Scientist: The target is an Smr domain-containing protein, with this sequence: MPRRVRRLSVDLHGHDVITALELAIVRVAEAQRNGYEEIELLHGAVDVEEPVEEGRGRIKWELRRMARGGRFNQWIQPDRTWEKAGSLVLHLRPNSQPRPQGWSREPPHRHRR

The starting minibinder is: SEEERSELTPEQEKLYNKIRSVVENFMEKKRKAGLAGGVKFWDVQKIARELIKKSGIKVSAAQKDKIMKRLKPIYEAWKDAQ

Predicted starting complex, target first:
């Protein structure tokens, strides 16, 4: 059986757009520093297949614009990005000296209380 | 399961085979032209999305993800060989 990819999943559902995008950037950087191979940014809006600027699906399409525009490029291999219907999968640059200490494993949904 | 819900119909399987052929030809043309370094998986996904749209065949979001899931290892093997 092939080795399992070390992938971090980050749930961006239910944050306002600005918070979700800021969290995405922070988590991408942290996952790369921790030595993860991939990060999956869960945004939902599976059925929103065309670009939107406002309303439902805005996190999905802002993340896609960010990735296509190179915003994550310092931490990822952008050629391998996979745009799934409900998530964005980013392939992180290798890190031979990961720093797991002081890093939250999963952001709490505390911002949503 | 999402994988079971995303199974392709026979018509969609034919569409996938066409998409794969076009993608492989695209990558080979880029390799021959010395342009392989500029090929992203996003380019492969864009070709697939355009062919699905042109086909008029209904393909759900989950089925599109399944098509991309099949194309990704093809792209990655090709990319790694460059």
């Amino acid at each position: 059986m092939p080795r399992r990819v070390r992938r971090l999943s980050v749930d961006l559902h239910g944050h306002d757009v600005i918070t979700a995008l800021e969290l995405a950037i922070v988590r991408v950087a942290e996952a790369q520093r921790n030595g993860y191979e991939e990060i999956e940014l869960l945004h939902g809006a599976v059925d929103v297949e065309e670009p939107v600027e406002e309303g439902r699906g805005r996190i999905k399409w802002e993340l896609r614009r960010m990735a296509r525009g190179g915003r994550f490029n310092q931490w990822i291999q952008p050629d391998r990005t996979w745009e799934k219907a409900g998530s964005l999968v980013l392939h992180l640059r290798p890190n031979s000296q990961p720093r797991p200490q002081g890093w939250s494993r999963e952001p709490p949904h505390r911002h949503r209380r | 399961s999402e994988e079971e819900r995303s199974e392709l119909t026979p018509e969609q399987e034919k569409l996938y085979n066409k998409i794969r052929s076009v993608v492989e030809n695209f990558m080979e043309k880029k390799r021959k032209a010395g342009l392989a370094g500029g090929v992203k998986f996003w380019d492969v996904q864009k070709i697939a999305r355009e062919l699905i749209k042109k086909s008029g065949i209904k393909v759900s979001a989950a089925q599109k993800d399944k098509i991309m899931k099949r194309l990704k290892p093809i792209y990655e093997a090709w990319k790694d060989a460059q």

Colleague: Every structure and binding outcome here comes from a computational prediction, and none is measured.

Scientist: What happens with K64R and E76V, both in the binder's helix 4?

Colleague: Predicted affinity stays about the same, so the starting design remains the baseline. Arginine keeps the positive charge of binder K64 and its salt bridge to target E49. V76 rests against target R80, which the glutamate only grazed, while binder Q45 and K79 lose some packing.

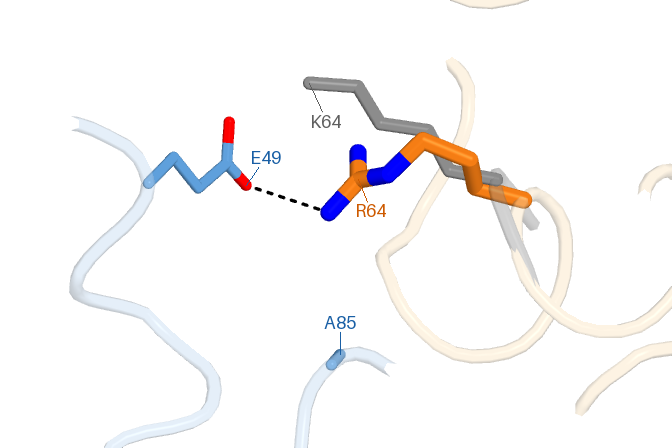
K64R is shown near target E49 and A85, with the old side chain gray, the new one orange and target residues blue. Dashes in these pictures mark polar contacts in a single prediction; only those that persist from model to model count as bonds in the text.

Scientist: And E76D with K79Y, in the same helix?

Colleague: That variant scores below the baseline. Binder D76 gains a salt bridge to target R80, but position 79 gives up its salt bridge and packing with target D79, the tyrosine lying against R80 instead. The new charge pair may not repay the lost one, though either substitution could be responsible.

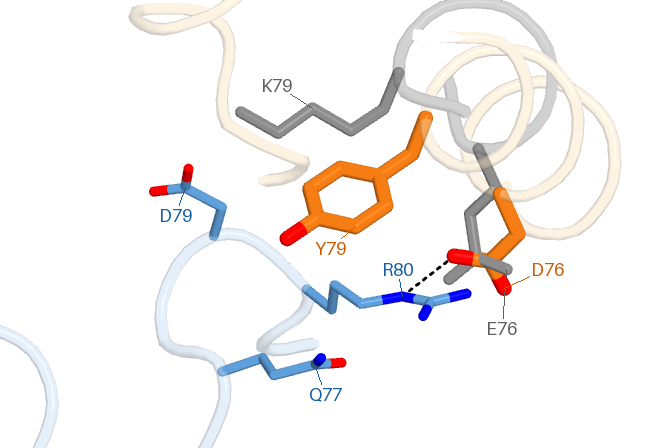
K79Y and E76D are shown with target Q77, D79 and R80.

Scientist: How about K40L, in the loop before helix 3, with Y75F in helix 4?

Colleague: The modelled interaction is essentially unchanged. Leucine touches target D79 as the lysine did, suggesting that position 40 can do without a charge. Phenylalanine lacks the hydroxyl for a hydrogen bond to the D79 backbone but packs there instead, and binder R49 gains a bond to the backbone of target E83. Neither substitution is kept.

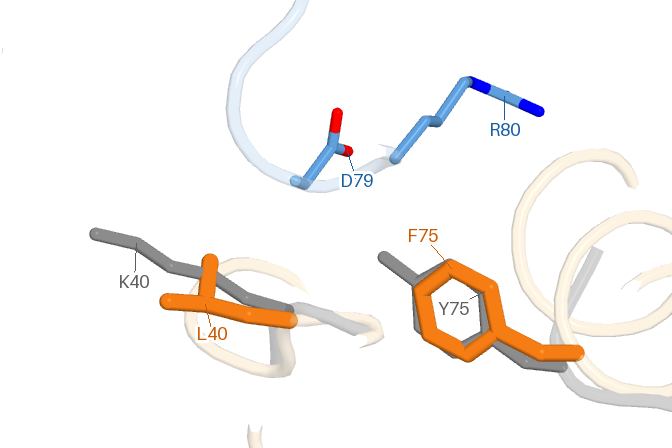
Y75F and K40L appear beside target D79 and R80.

Scientist: What about G37A in the loop and D65L in helix 4?

Colleague: Predicted affinity falls sharply, and the binder has no reliable placement. Binder D65 had lain against target K84 and A85 and hydrogen-bonded to the A85 backbone, which a leucine side chain cannot do. Binder G37 only brushed target D79, but glycine may allow a loop shape that alanine resists, so either loss could matter.

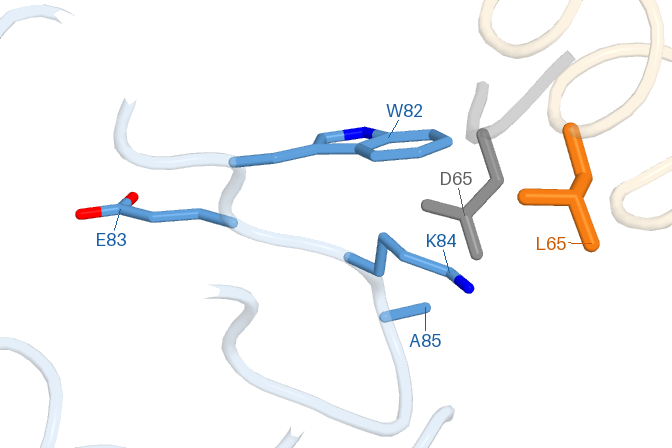
D65L is shown with target W82, E83, K84 and A85.

Scientist: Suppose helix 4 carries K69L and Y75R.

Colleague: The pair is predicted to impair binding. L69 still contacts target W82, and R75 keeps the hydrogen bond to the backbone of target D79 while adding packing and a salt bridge. However, binder K72 loses its bond to the backbone of target R80 and sits near that residue's positive charge. Such shifts among neighbours may outweigh the local gains.

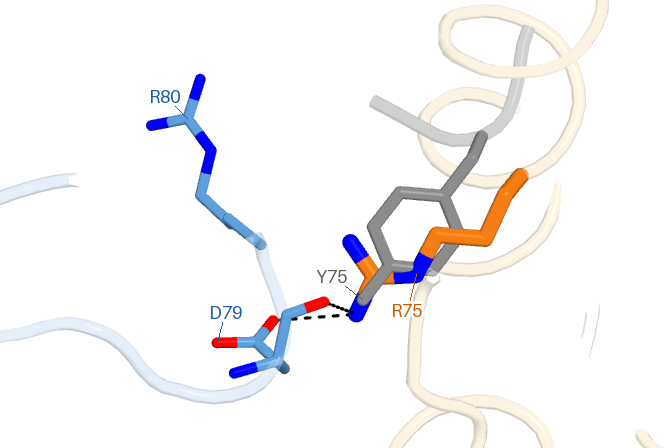
Y75R appears alongside target D79 and R80.

Scientist: What do F41L in helix 3 and D80H in helix 4 do?

Colleague: Predicted affinity rises, and this variant becomes the baseline. Like phenylalanine, L41 sits against target R80 and W82 and makes a backbone-to-backbone hydrogen bond with target D79. Binder H80 has no lasting contact, and the aspartate's salt bridge to target R80 passes to binder E76. Some contacts disappear elsewhere, so the interface offers no clear explanation, and neither substitution can take the credit alone.

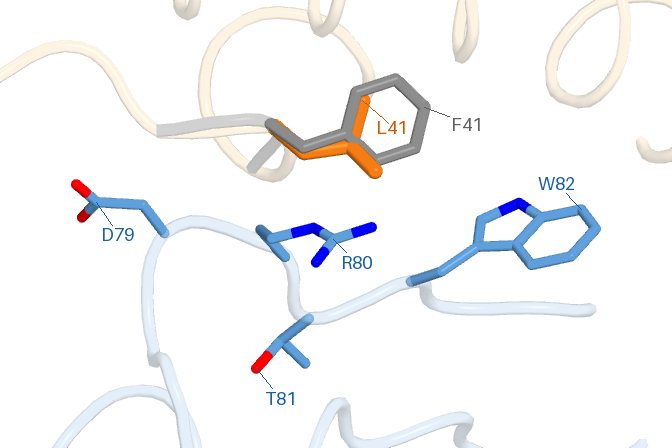
F41L is shown among target D79, R80, T81 and W82.

Scientist: From there, what about R49K in helix 3 together with Y75F?

Colleague: The modelled interaction gets much weaker. Binder R49 had packed against target E83 and formed a salt bridge with it, whereas lysine merely skims target E49. F75 loses the hydrogen bond to target D79. Since Y75F was tolerated in another pairing, R49K is the likelier cause.

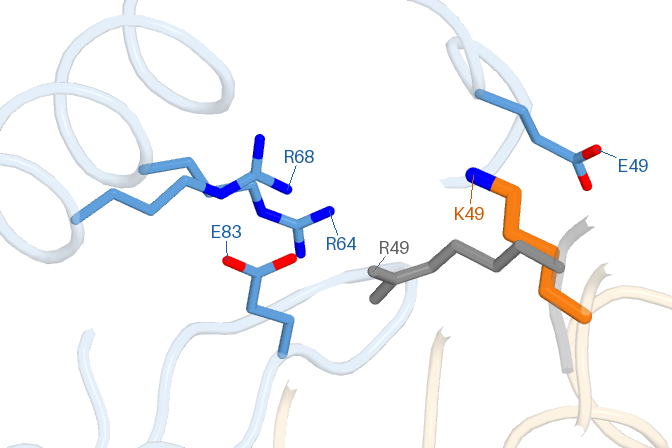
R49K is drawn with target E49, R64, R68 and E83.

Scientist: And two lysines in helix 3, L41K and Q45K?

Colleague: They score far below the baseline, with no dependable model of the complex. Binder L41 had offered a nonpolar surface to target R80 and W82, and Q45 had hydrogen-bonded to the backbone of target E83. Charged groups may be costly to strip of water in such close quarters.

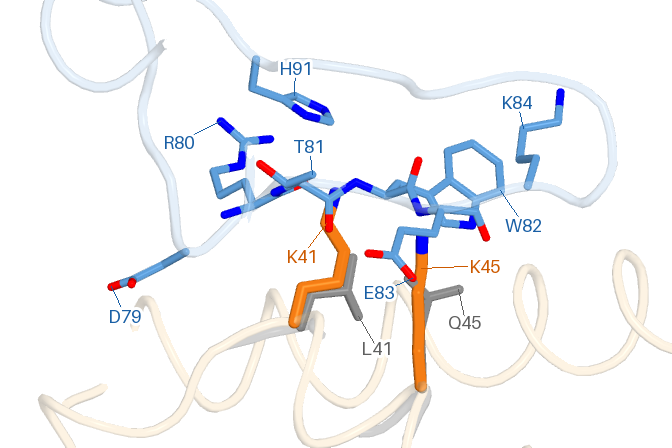
L41K and Q45K are laid onto the baseline's pose near target R80, W82 and E83.

Scientist: What if R49K is paired with K69E?

Colleague: Predicted affinity falls a long way. Here K49 keeps the salt bridge to target E83, though not the packing, and E69 still touches target W82, so the contacts hardly explain so large a drop. Both R49K variants fare badly, which suggests that arginine's reach and broad, flat charged group matter beyond charge alone.

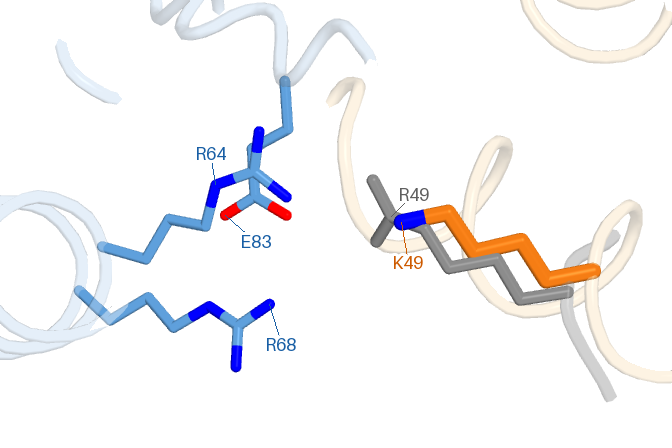
R49K appears with target R64, R68 and E83.

Scientist: How does helix 3 respond to L41F, restoring the phenylalanine, plus K46D?

Colleague: The modelled interaction gets stronger, and both substitutions enter the baseline. Binder K46 had no stable partner, while D46 forms a salt bridge with target R68, despite lying near the negative target E83. F41 keeps the backbone bond to target D79 and the contact with W82, and binder W42 now also reaches target A67 and T81. An acid facing R68 is a plausible reason for the gain, but its effect is not isolated.

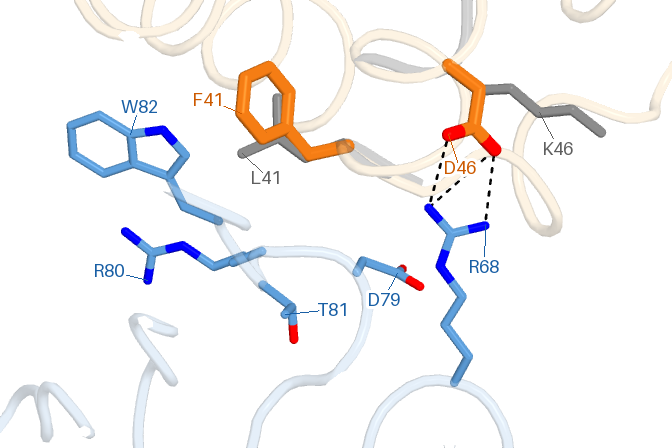
L41F and K46D are shown with target R68, D79, R80, T81 and W82.

Scientist: On that baseline, what about Q45R and D46E?

Colleague: They are predicted to impair binding severely, leaving the binder's position uncertain. Both side chains grow longer. Arginine may not fit where binder Q45 met the backbone of target E83, and glutamate may misplace the charge that paired with target R68.

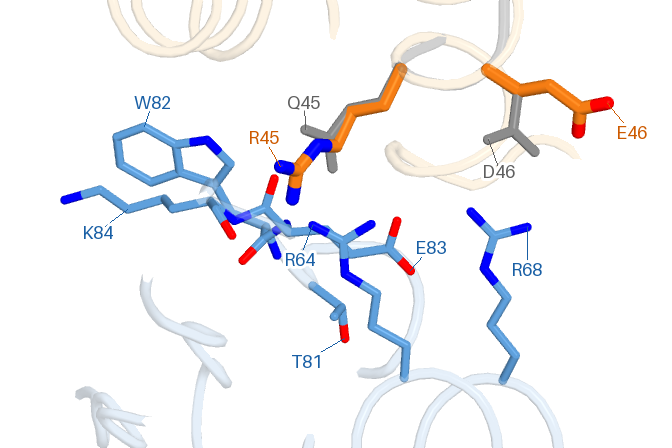
Q45R and D46E are overlaid on the baseline's pose near target R64, R68 and E83.

Scientist: And K66E with Y75F in helix 4?

Colleague: This variant scores about level with the baseline and is not carried forward. Binder position 66 makes no persistent contact with either charge. F75 gives up the hydrogen bond to target D79 and hardly meets that residue, so the hydroxyl appears dispensable.

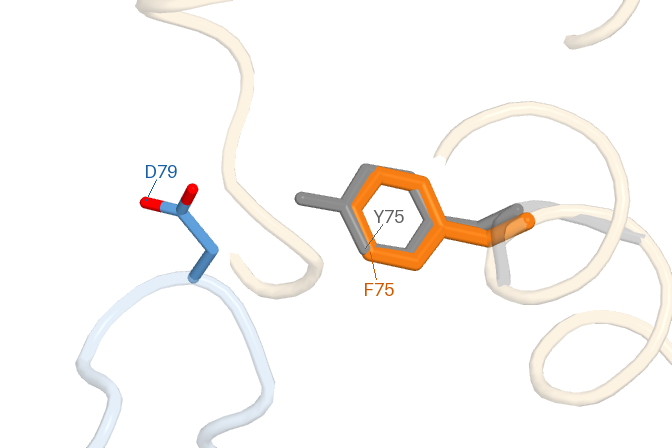
Y75F is shown beside target D79.

Scientist: What comes of D65T and E76K?

Colleague: Predicted affinity drops steeply, and no trustworthy arrangement of the two proteins emerges. Threonine may fail to reproduce the bond from binder D65 to the backbone of target A85. Meanwhile, K76 puts a positive charge where glutamate had paired with target R80. Either could be damaging.

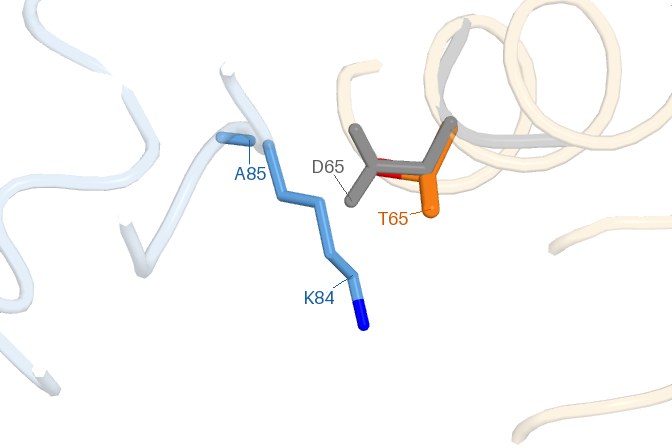
D65T is placed on the baseline's pose beside target K84 and A85.

Scientist: How about K72Q and E76R, also in helix 4?

Colleague: Predicted binding hardly changes, and the baseline stands. Q72 stays against target W82 but loses the lysine's hydrogen bonds to target R80 and H91. R76 replaces a salt bridge to R80 with a nearby like charge, perhaps offset by removing the charge at 72. This tolerance points tentatively to D65T as the problem in the previous variant.

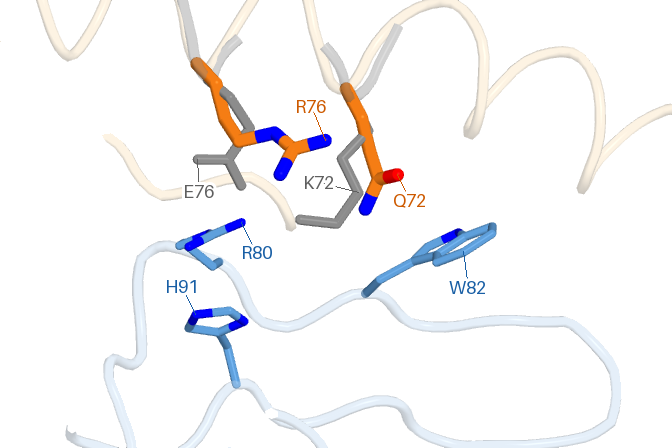
K72Q and E76R appear with target R80, W82 and H91.

Scientist: What about K69G with K79Y?

Colleague: The modelled interaction is about as strong as before, so neither is adopted. Glycine leaves little contact with target W82. Y79 loses the salt bridge to target D79 but lays its ring against both D79 and R80. Neither lysine seems essential here, so losing that bridge cannot by itself be assumed to explain the earlier drop with E76D and K79Y.

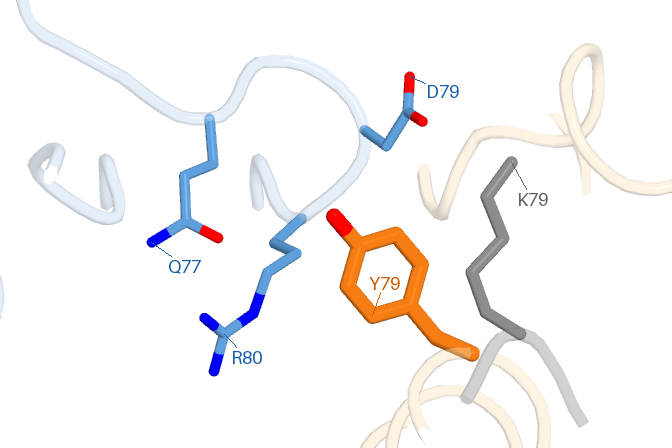
K79Y is drawn near target Q77, D79 and R80.

Scientist: And F41M with Y75G?

Colleague: That pair scores below the baseline. M41 preserves the backbone bond to target D79 and touches target R80 and W82, whereas G75 has no regular contact. Binder K69 and E76 also lose packing. Glycine removes the whole ring and may loosen helix 4, although the more flexible methionine could contribute.

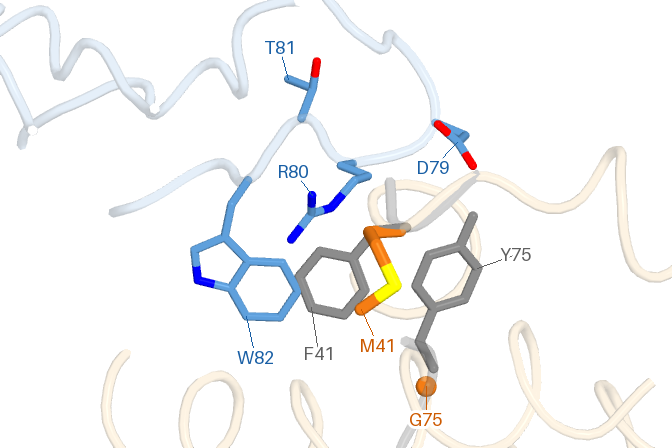
F41M and Y75G are shown with target D79, R80, T81 and W82.

Scientist: Suppose W42E in helix 3 comes with D65F.

Colleague: The modelled interaction weakens greatly, and the binder cannot be placed with confidence. Binder W42 had spread across target A67, R68 and T81, a surface that a small, charged glutamate is unlikely to cover. Phenylalanine also removes the polar side chain facing the backbone of target A85, so the two effects cannot be separated.

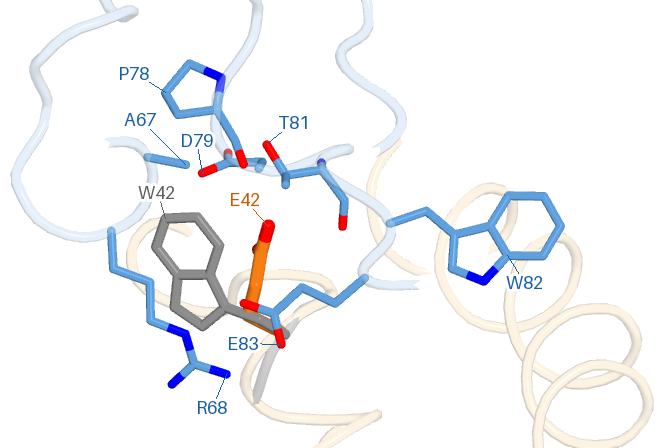
W42E is superimposed on the baseline's pose near target A67, R68 and T81.

Scientist: What do W42Q and Q45N do?

Colleague: They score far below the baseline. Q42 leaves the tryptophan's patch and touches target E83 instead. The shorter N45 keeps the hydrogen bond to the E83 backbone but loses the packing, and binder D46 loses its salt bridge to target R68. I infer that side-chain size along this helix helps hold neighbouring contacts in place.

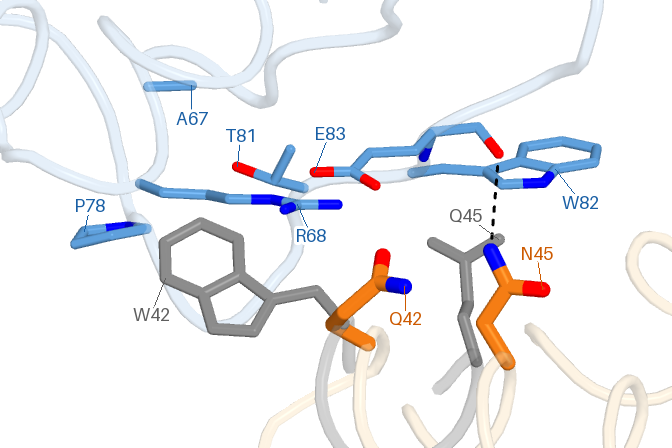
W42Q and Q45N appear with target A67, R68, T81 and E83.

Scientist: And K69E with K72R?

Colleague: Predicted affinity holds roughly steady, and the baseline is retained. Both positions still contact target W82. R72 trades the hydrogen bonds to target R80 and H91 for a salt bridge with target E38, near the like charge of target R7. With K69E tolerated here, R49K looks more responsible for their earlier joint loss.

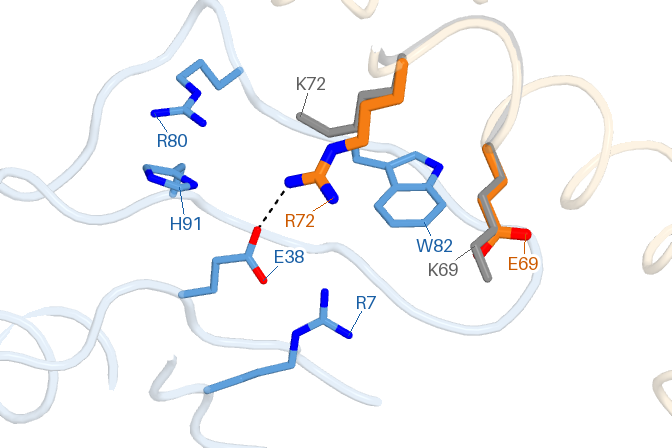
K72R and K69E are shown with target R7, E38, R80, W82 and H91.

Scientist: Which design ranks highest overall?

Colleague: The one carrying K46D and D80H, with position 41 back at phenylalanine. It scores far above the start, and its interface is predicted with confidence. Its sequence is: SEEERSELTPEQEKLYNKIRSVVENFMEKKRKAGLAGGVKFWDVQDIARELIKKSGIKVSAAQKDKIMKRLKPIYEAWKHAQ

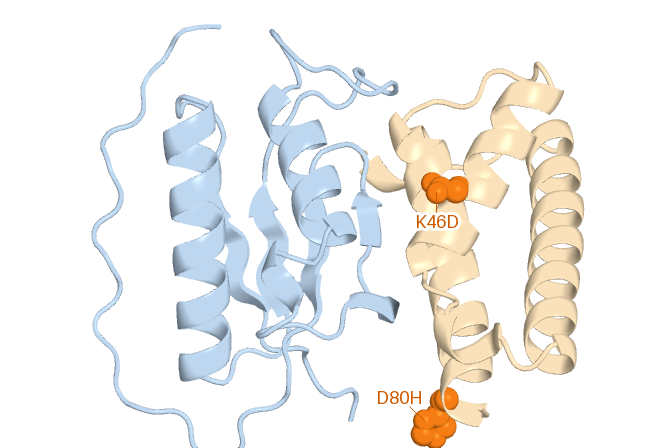
The final complex shows the target in pale blue and the binder in pale orange, with side chains that differ from the start as orange spheres.

Scientist: So what does this target want from a binder?

Colleague: The predictions favor a binder whose helices 3 and 4 cover the target from D79 to A85, combining packing with hydrogen bonds to its backbone. On helix 3, that means phenylalanine or leucine at 41 against target W82, tryptophan at 42 across target A67, R68 and T81, and glutamine at 45 and arginine at 49 engaging target E83. On helix 4, they favor keeping aspartate at 65 beside target A85. Aspartate at binder 46, facing target R68, and histidine at binder 80 are favored as a pair.

The changes to avoid are a positive charge at binder 41 or 45, a smaller polar residue at 42, lysine at 49, replacement of D65, and probably glycine at 75. Because the substitutions come in pairs, each of these assignments is an inference. Binder positions 40, 64, 66, 69, 72, 76 and 79 accept changes in at least some combinations, and an added salt bridge does not guarantee stronger predicted binding.